# Mutating a minibinder against NEURL3

The target is the NHR domain of the human E3 ubiquitin-protein ligase NEURL3.

Target sequence: ALRFHAEAKGAQVRLDTRGCIAHRRTTFHDGIVFSQRPVRLGERVALRVLREESGWCGGLRVGFTRLDPACVSVPSLPPFLCPDLEEQSPTWAAVLPEGCALTGDLVRFWVDRRGCLFAKVNAGCRLLLREGVPVGAPLWAVMDVYGTTKAIELLDP

Starting binder: GLSLNKVQDLFMRLAFKEGKSKGISDEAIDKFPRYLMKIPKEEMEEFVNSGDVSEEKLIELLEKHGIELDEDDKILAKIMVEAAKILKEQQQ

Predicted complex (target, then binder):
Amino acid sequence: ALRFHAEAKGAQVRLDTRGCIAHRRTTFHDGIVFSQRPVRLGERVALRVLREESGWCGGLRVGFTRLDPACVSVPSLPPFLCPDLEEQSPTWAAVLPEGCALTGDLVRFWVDRRGCLFAKVNAGCRLLLREGVPVGAPLWAVMDVYGTTKAIELLDP
Amino acid sequence: GLSLNKVQDLFMRLAFKEGKSKGISDEAIDKFPRYLMKIPKEEMEEFVNSGDVSEEKLIELLEKHGIELDEDDKILAKIMVEAAKILKEQQQ
């Protein structure tokens, strides 16, 4: 099963003891988290949004990175996945459409063999979030518990 | 109409480039979006899609909702207006 990497995480993130739930404490930023292992091509990363704040600002960001979290210098993590980590590293991420990632939502995201990043929210249609993700080397899932999104839970597929 | 999520994303990018170069702390940059969240979505949509997106109007809107702004907040308000204007020009 997929879990959050225990050490490579934004400064505001707290994880539960099993590494399944990530909470961002007080800021809008410093909420970057990684999967503990690389994903397989086409593997759906499934999460549930546990908590959101009221407001109109954006929330959860999802993507994939060539950064091995075991090698990440935690003090060097930038405040945001988009655009910071994307610009500083081999990372490909996207923002979910407005109205997605509400409390209780089930979000699945994955990269296919063509390097397309897809997501599916609840029983909705498959969304193409971006293209151009290289697929010839290991990728870890990366997420940002950002903005209005306060907590997420990784689920077994 | 102009997407508030996209305005927020561009604001954050500009805030970390321009605000940091002007000495605004990470804490101030983080605090400002929480102020914006106190403005109801409909009012914020009306503001960003109006014909007069200005720092003065954004400050008035924030004050209407009980927010007192320090000097760093005024710089960040200007950056928010920049983000909205850039995106409006791109829609044309």

Every structure and binding effect described here is computed, not measured.

1. The first mutant changes binder aspartate 9 to asparagine, phenylalanine 16 to lysine, methionine 37 to phenylalanine and isoleucine 39 to valine. On the target, Asp9 pairs with Arg61, Phe16 touches Pro79 and Phe80, Met37 meets Phe28 and Cys57, and Ile39 grazes Trp56. Following these mutations, the predicted complex is far less stable. No reliable pose emerges, perhaps because a salt bridge and nonpolar packing go together.

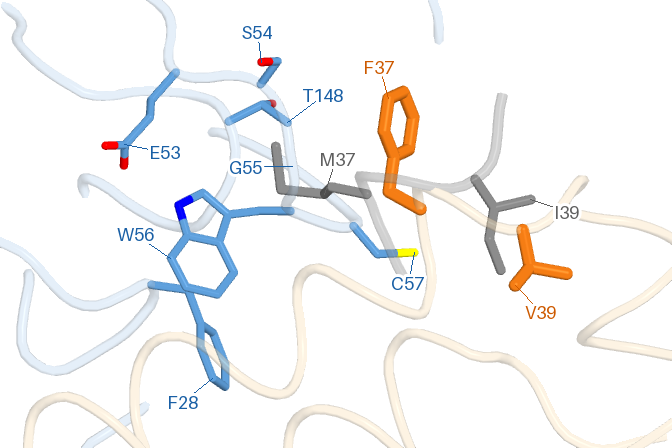
Methionine 37 to phenylalanine and isoleucine 39 to valine (old gray, new orange), near target Phe28, Trp56 and Cys57 (blue). These views use one predicted model apiece and draw its polar contacts as dashes; the discussion ignores those that don't recur across predictions.

2. Binder aspartate 26 goes to glutamate, proline 33 to methionine, arginine 34 to leucine and lysine 74 to leucine. Pro33 and Arg34 touch target Phe28, and Arg34 also bonds to target Thr26 and Glu53. The modelled hold stays about as it was. Met33 and Leu34 still cover Phe28, and Glu26 reaches target Pro79, possibly offsetting the lost bonds. The starting design remains the parent.

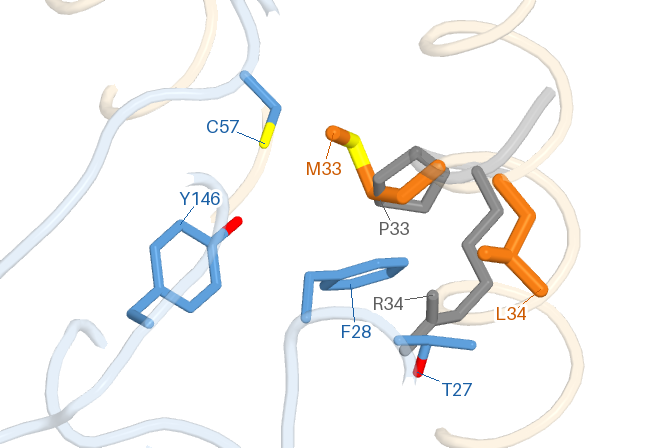
Arginine 34 to leucine and proline 33 to methionine, near target Thr27 and Phe28.

3. Binder glycine 1 goes to serine, methionine 12 to arginine, phenylalanine 16 to leucine and proline 33 to methionine. Met12 and Phe16 rest against target Phe80, and Pro33 against target Phe28. The predicted effect is strongly unfavorable. The binder finds no dependable placement, plausibly because Arg12 brings charge into an aromatic patch.

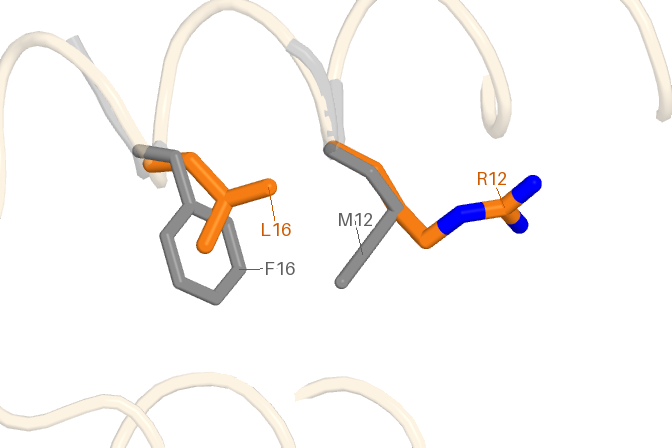
Phenylalanine 16 to leucine and methionine 12 to arginine.

4. Binder phenylalanine 16 goes to leucine, aspartate 26 to glutamate, proline 33 to isoleucine and glutamate 42 to lysine. Only Phe16 and Pro33 touch the target, at Pro79, Phe80 and Phe28. This interface is predicted to bind better, and the mutant becomes the parent. Leu16 and Ile33 keep those contacts, while Leu16 and Glu26 both reach target His29. Broader packing may help, though no single mutation can be credited.

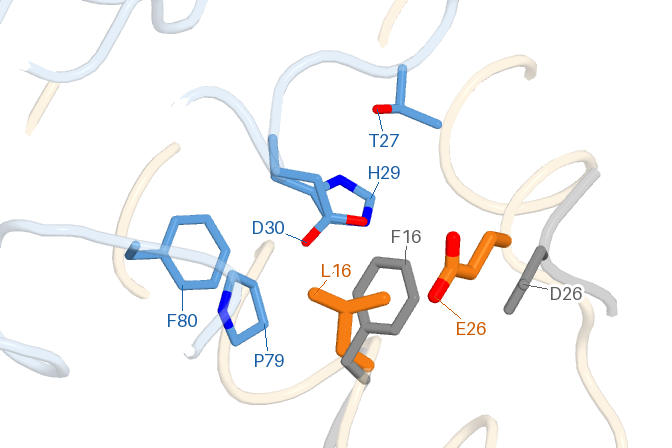
Phenylalanine 16 to leucine and aspartate 26 to glutamate, near target His29, Pro79 and Phe80.

5. Binder isoleucine 33 goes to glycine, arginine 34 to isoleucine, isoleucine 39 to valine and leucine 58 to isoleucine. Ile33 and Arg34 lie against target Phe28, and Arg34 pairs with target Glu53. This is expected to be a much poorer binder than the parent. Its pose is uncertain; glycine removes packing surface and may loosen the helix.

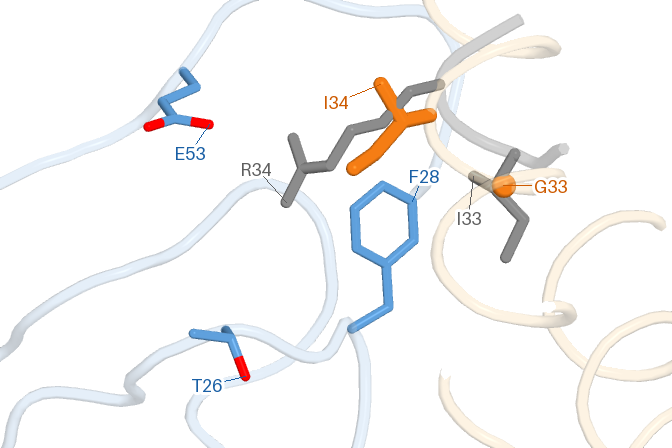
Arginine 34 to isoleucine and isoleucine 33 to glycine, near target Thr26, Phe28 and Glu53.

6. Binder arginine 13 goes to tyrosine, glutamate 26 to histidine, arginine 34 to tyrosine and isoleucine 39 to lysine. Their target partners include Phe80, His29, Glu53 and, faintly, Trp56, respectively. After these mutations, the computed complex is much less stable. No clear pose forms, and losing the Glu53 salt bridge alone seems insufficient, since mutant 2 tolerates that.

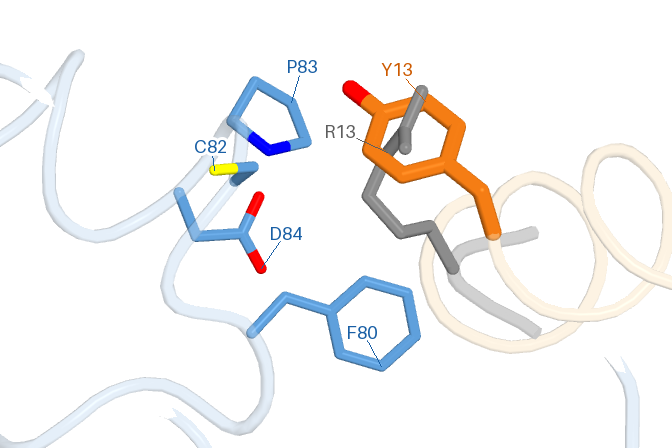
Arginine 13 to tyrosine, near target Phe80 and Pro83.

7. Binder serine 3 goes to leucine, asparagine 5 to lysine, lysine 22 to glutamine and tyrosine 35 to aspartate. Only Asn5 contacts the target, at Gly58. The mutations leave the predicted hold tighter, making this the new parent. Lys5 brushes target Trp56 and Glu98. Charge attraction may contribute, but such faint contacts explain little.

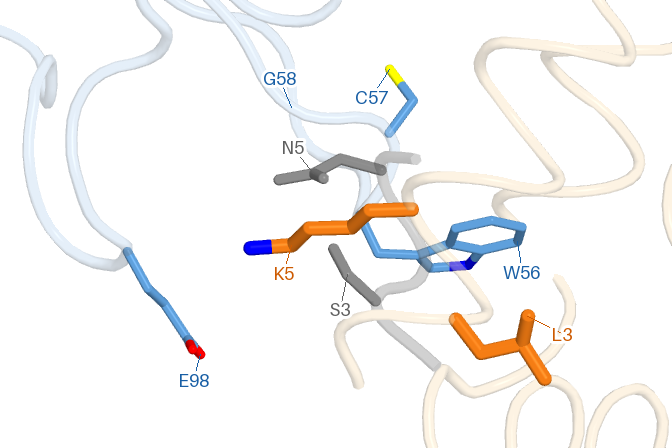
Asparagine 5 to lysine and serine 3 to leucine, near target Trp56, Gly58 and Glu98.

8. Binder isoleucine 33 goes to aspartate, leucine 36 to tyrosine and isoleucine 39 to phenylalanine. Ile33 sits on target Phe28, while Leu36 skims target Trp56 and the Ile39 backbone hydrogen-bonds to it. The computed effect is highly unfavorable. No trustworthy pose results; aspartate probably suits Phe28 poorly, and the added rings may crowd Trp56.

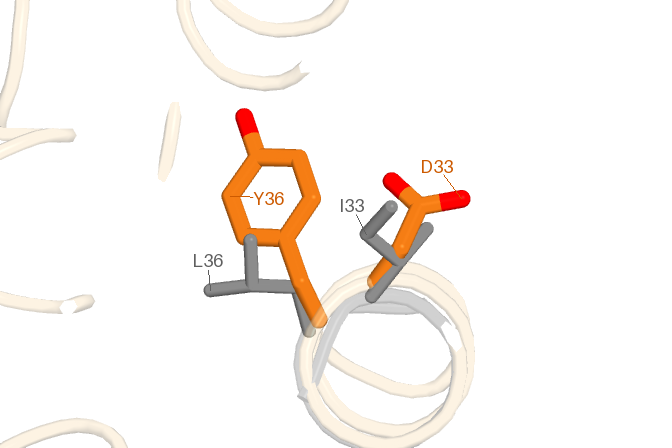
Isoleucine 33 to aspartate and leucine 36 to tyrosine.

9. Binder lysine 38 goes to glutamine, methionine 80 to isoleucine and glutamate 89 to alanine. None has a lasting target contact. The modelled interface binds better, and this mutant becomes the parent. The new residues also stay clear, but binder Leu16 gains target Phe28 and binder Asp30 hydrogen-bonds to target His29, suggesting an indirect effect.

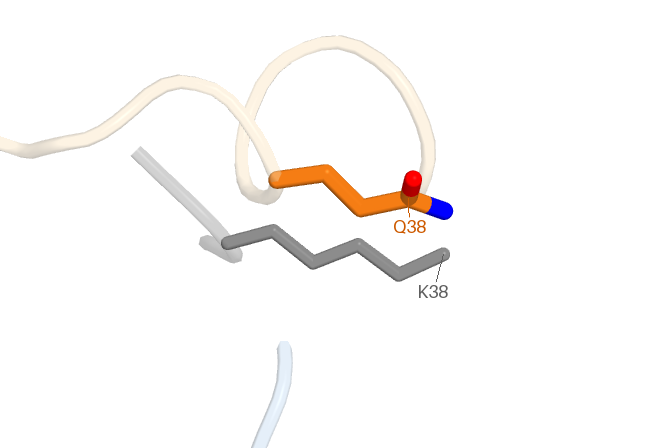
Lysine 38 to glutamine.

10. Binder lysine 31 goes to glutamate, leucine 58 to isoleucine and glutamate 82 to lysine, all outside the interface. Binding is expected to be on par with the parent, which stays. The replacements make no stable contacts either, although the two contacts just gained disappear.

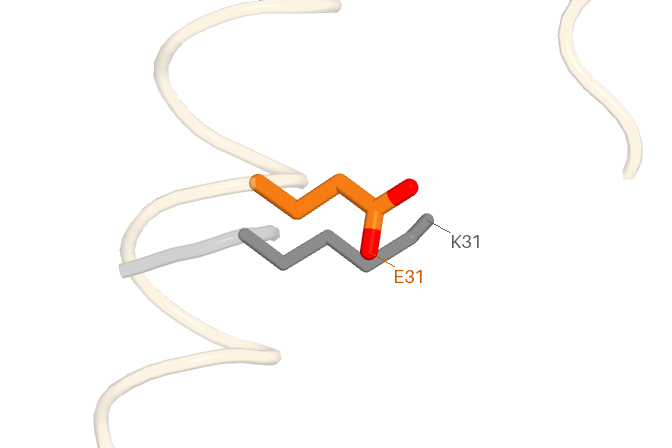
Lysine 31 to glutamate.

11. Binder lysine 5 goes to methionine, glutamate 26 to aspartate and isoleucine 33 to valine. Lys5 now forms a salt bridge with target Glu98, Glu26 lies near target Asp30, and Ile33 spans target Phe28 and Trp56. With these mutations, the predicted complex is far less stable. The binder shifts, Met5 cannot form the bridge and Val33 misses Trp56; either loss could matter.

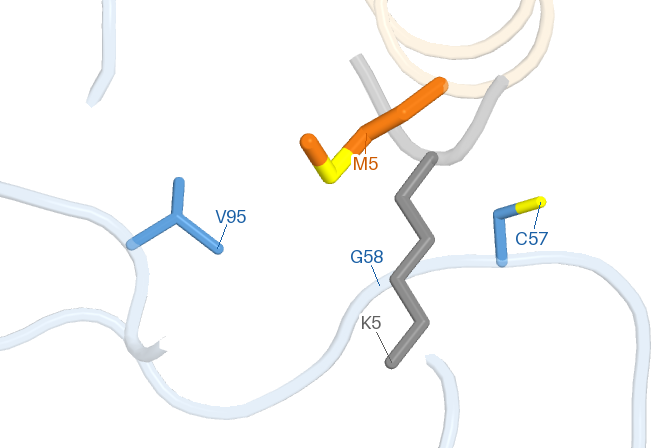
Lysine 5 to methionine, near target Cys57, Gly58 and Val95.

12. Binder glycine 1 goes to serine, lysine 31 to glutamate and leucine 58 to isoleucine. None consistently touches the target. The modelled hold is far looser than the parent's. Binder Met12 loses target Trp56 and binder Arg13 loses target Tyr146, yet the mutated residues still make no contact, so the cause is unclear.

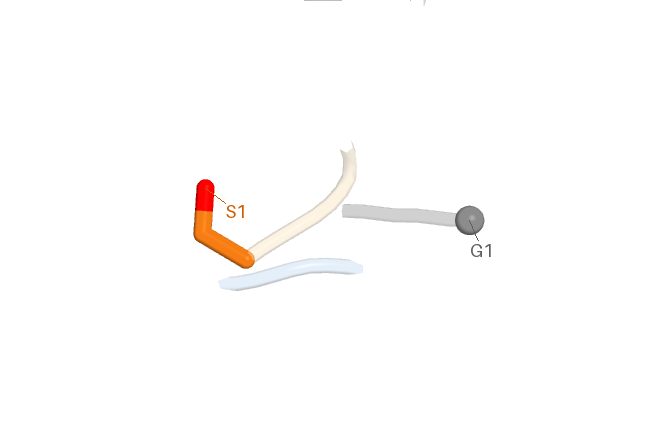
Glycine 1 to serine.

13. Binder lysine 5 goes to glutamine, serine 21 to alanine, isoleucine 33 to methionine and isoleucine 39 to valine. Lys5 engages target Cys57 and Glu98, and Ile33 target Phe28 and Trp56. The predicted effect is strongly unfavorable. The pose moves, Gln5 settles on target Gly58, and Met33 keeps only Phe28. As in mutant 11, losing the Glu98 bridge and Trp56 packing may be responsible.

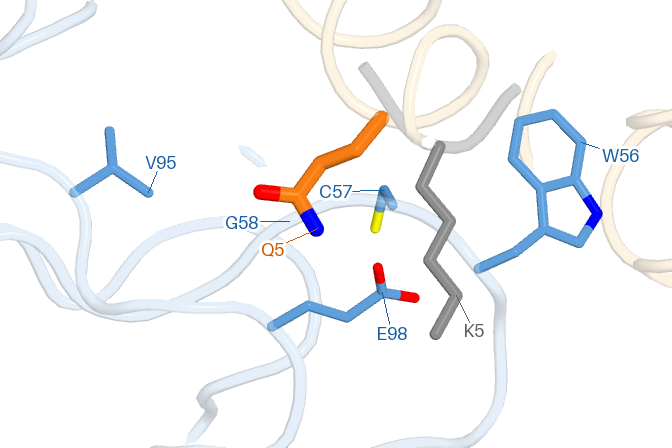
Lysine 5 to glutamine, near target Cys57, Gly58 and Glu98.

14. Binder lysine 5 goes to tyrosine, arginine 13 to histidine, aspartate 30 to glutamine and arginine 34 to tyrosine. Their target partners include Glu98, Phe80, His29 and Glu53, respectively. This interface is predicted to bind worse. His13 and Gln30 make new hydrogen bonds to the target backbone, which apparently fail to offset losses that include the salt bridges to Glu98 and Glu53.

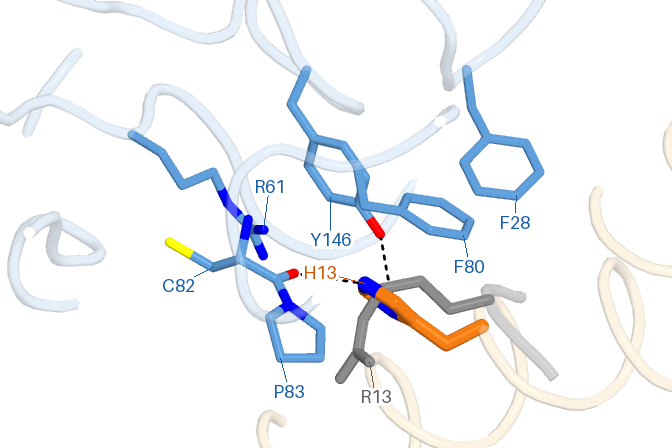
Arginine 13 to histidine, near target Phe80, Cys82 and Tyr146.

The best design is mutant 9, which also carries the mutations of mutants 4 and 7 and is predicted to bind far better than the start.

Final sequence: GLLLKKVQDLFMRLALKEGKSQGISEEAIDKFIRDLMQIPKKEMEEFVNSGDVSEEKLIELLEKHGIELDEDDKILAKIIVEAAKILKAQQQ

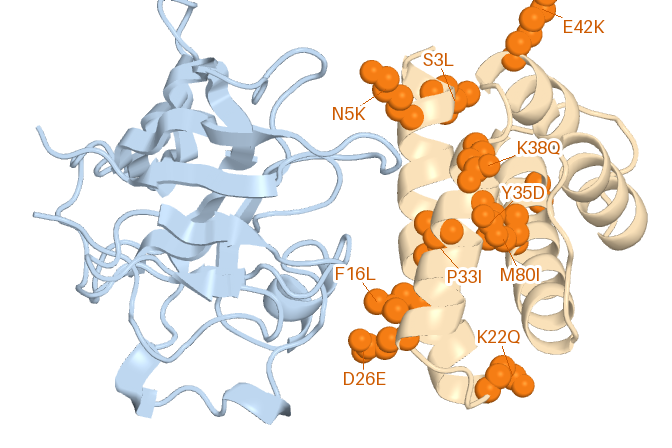
The final complex, with the target pale blue, the binder pale orange and the mutated side chains as orange spheres.

The predictions favor a nonpolar center: binder Met12, Leu16 and Ile33 together cover target Phe28, Trp56, Pro79, Phe80 and Tyr146. Around it they favor complementary charges, with binder Lys5, Asp9, Lys17 and Arg34 facing target Glu98, Arg61, Asp84 and Glu53, respectively, although one mutant tolerates leucine at 34.

They disfavor mutants that put charge at binder positions 12, 16 or 33, shrink Ile33, or replace Lys5 or Ile39. Because the mutations always come in groups, these preferences are inferences, and changes away from the interface can also move predicted binding in either direction.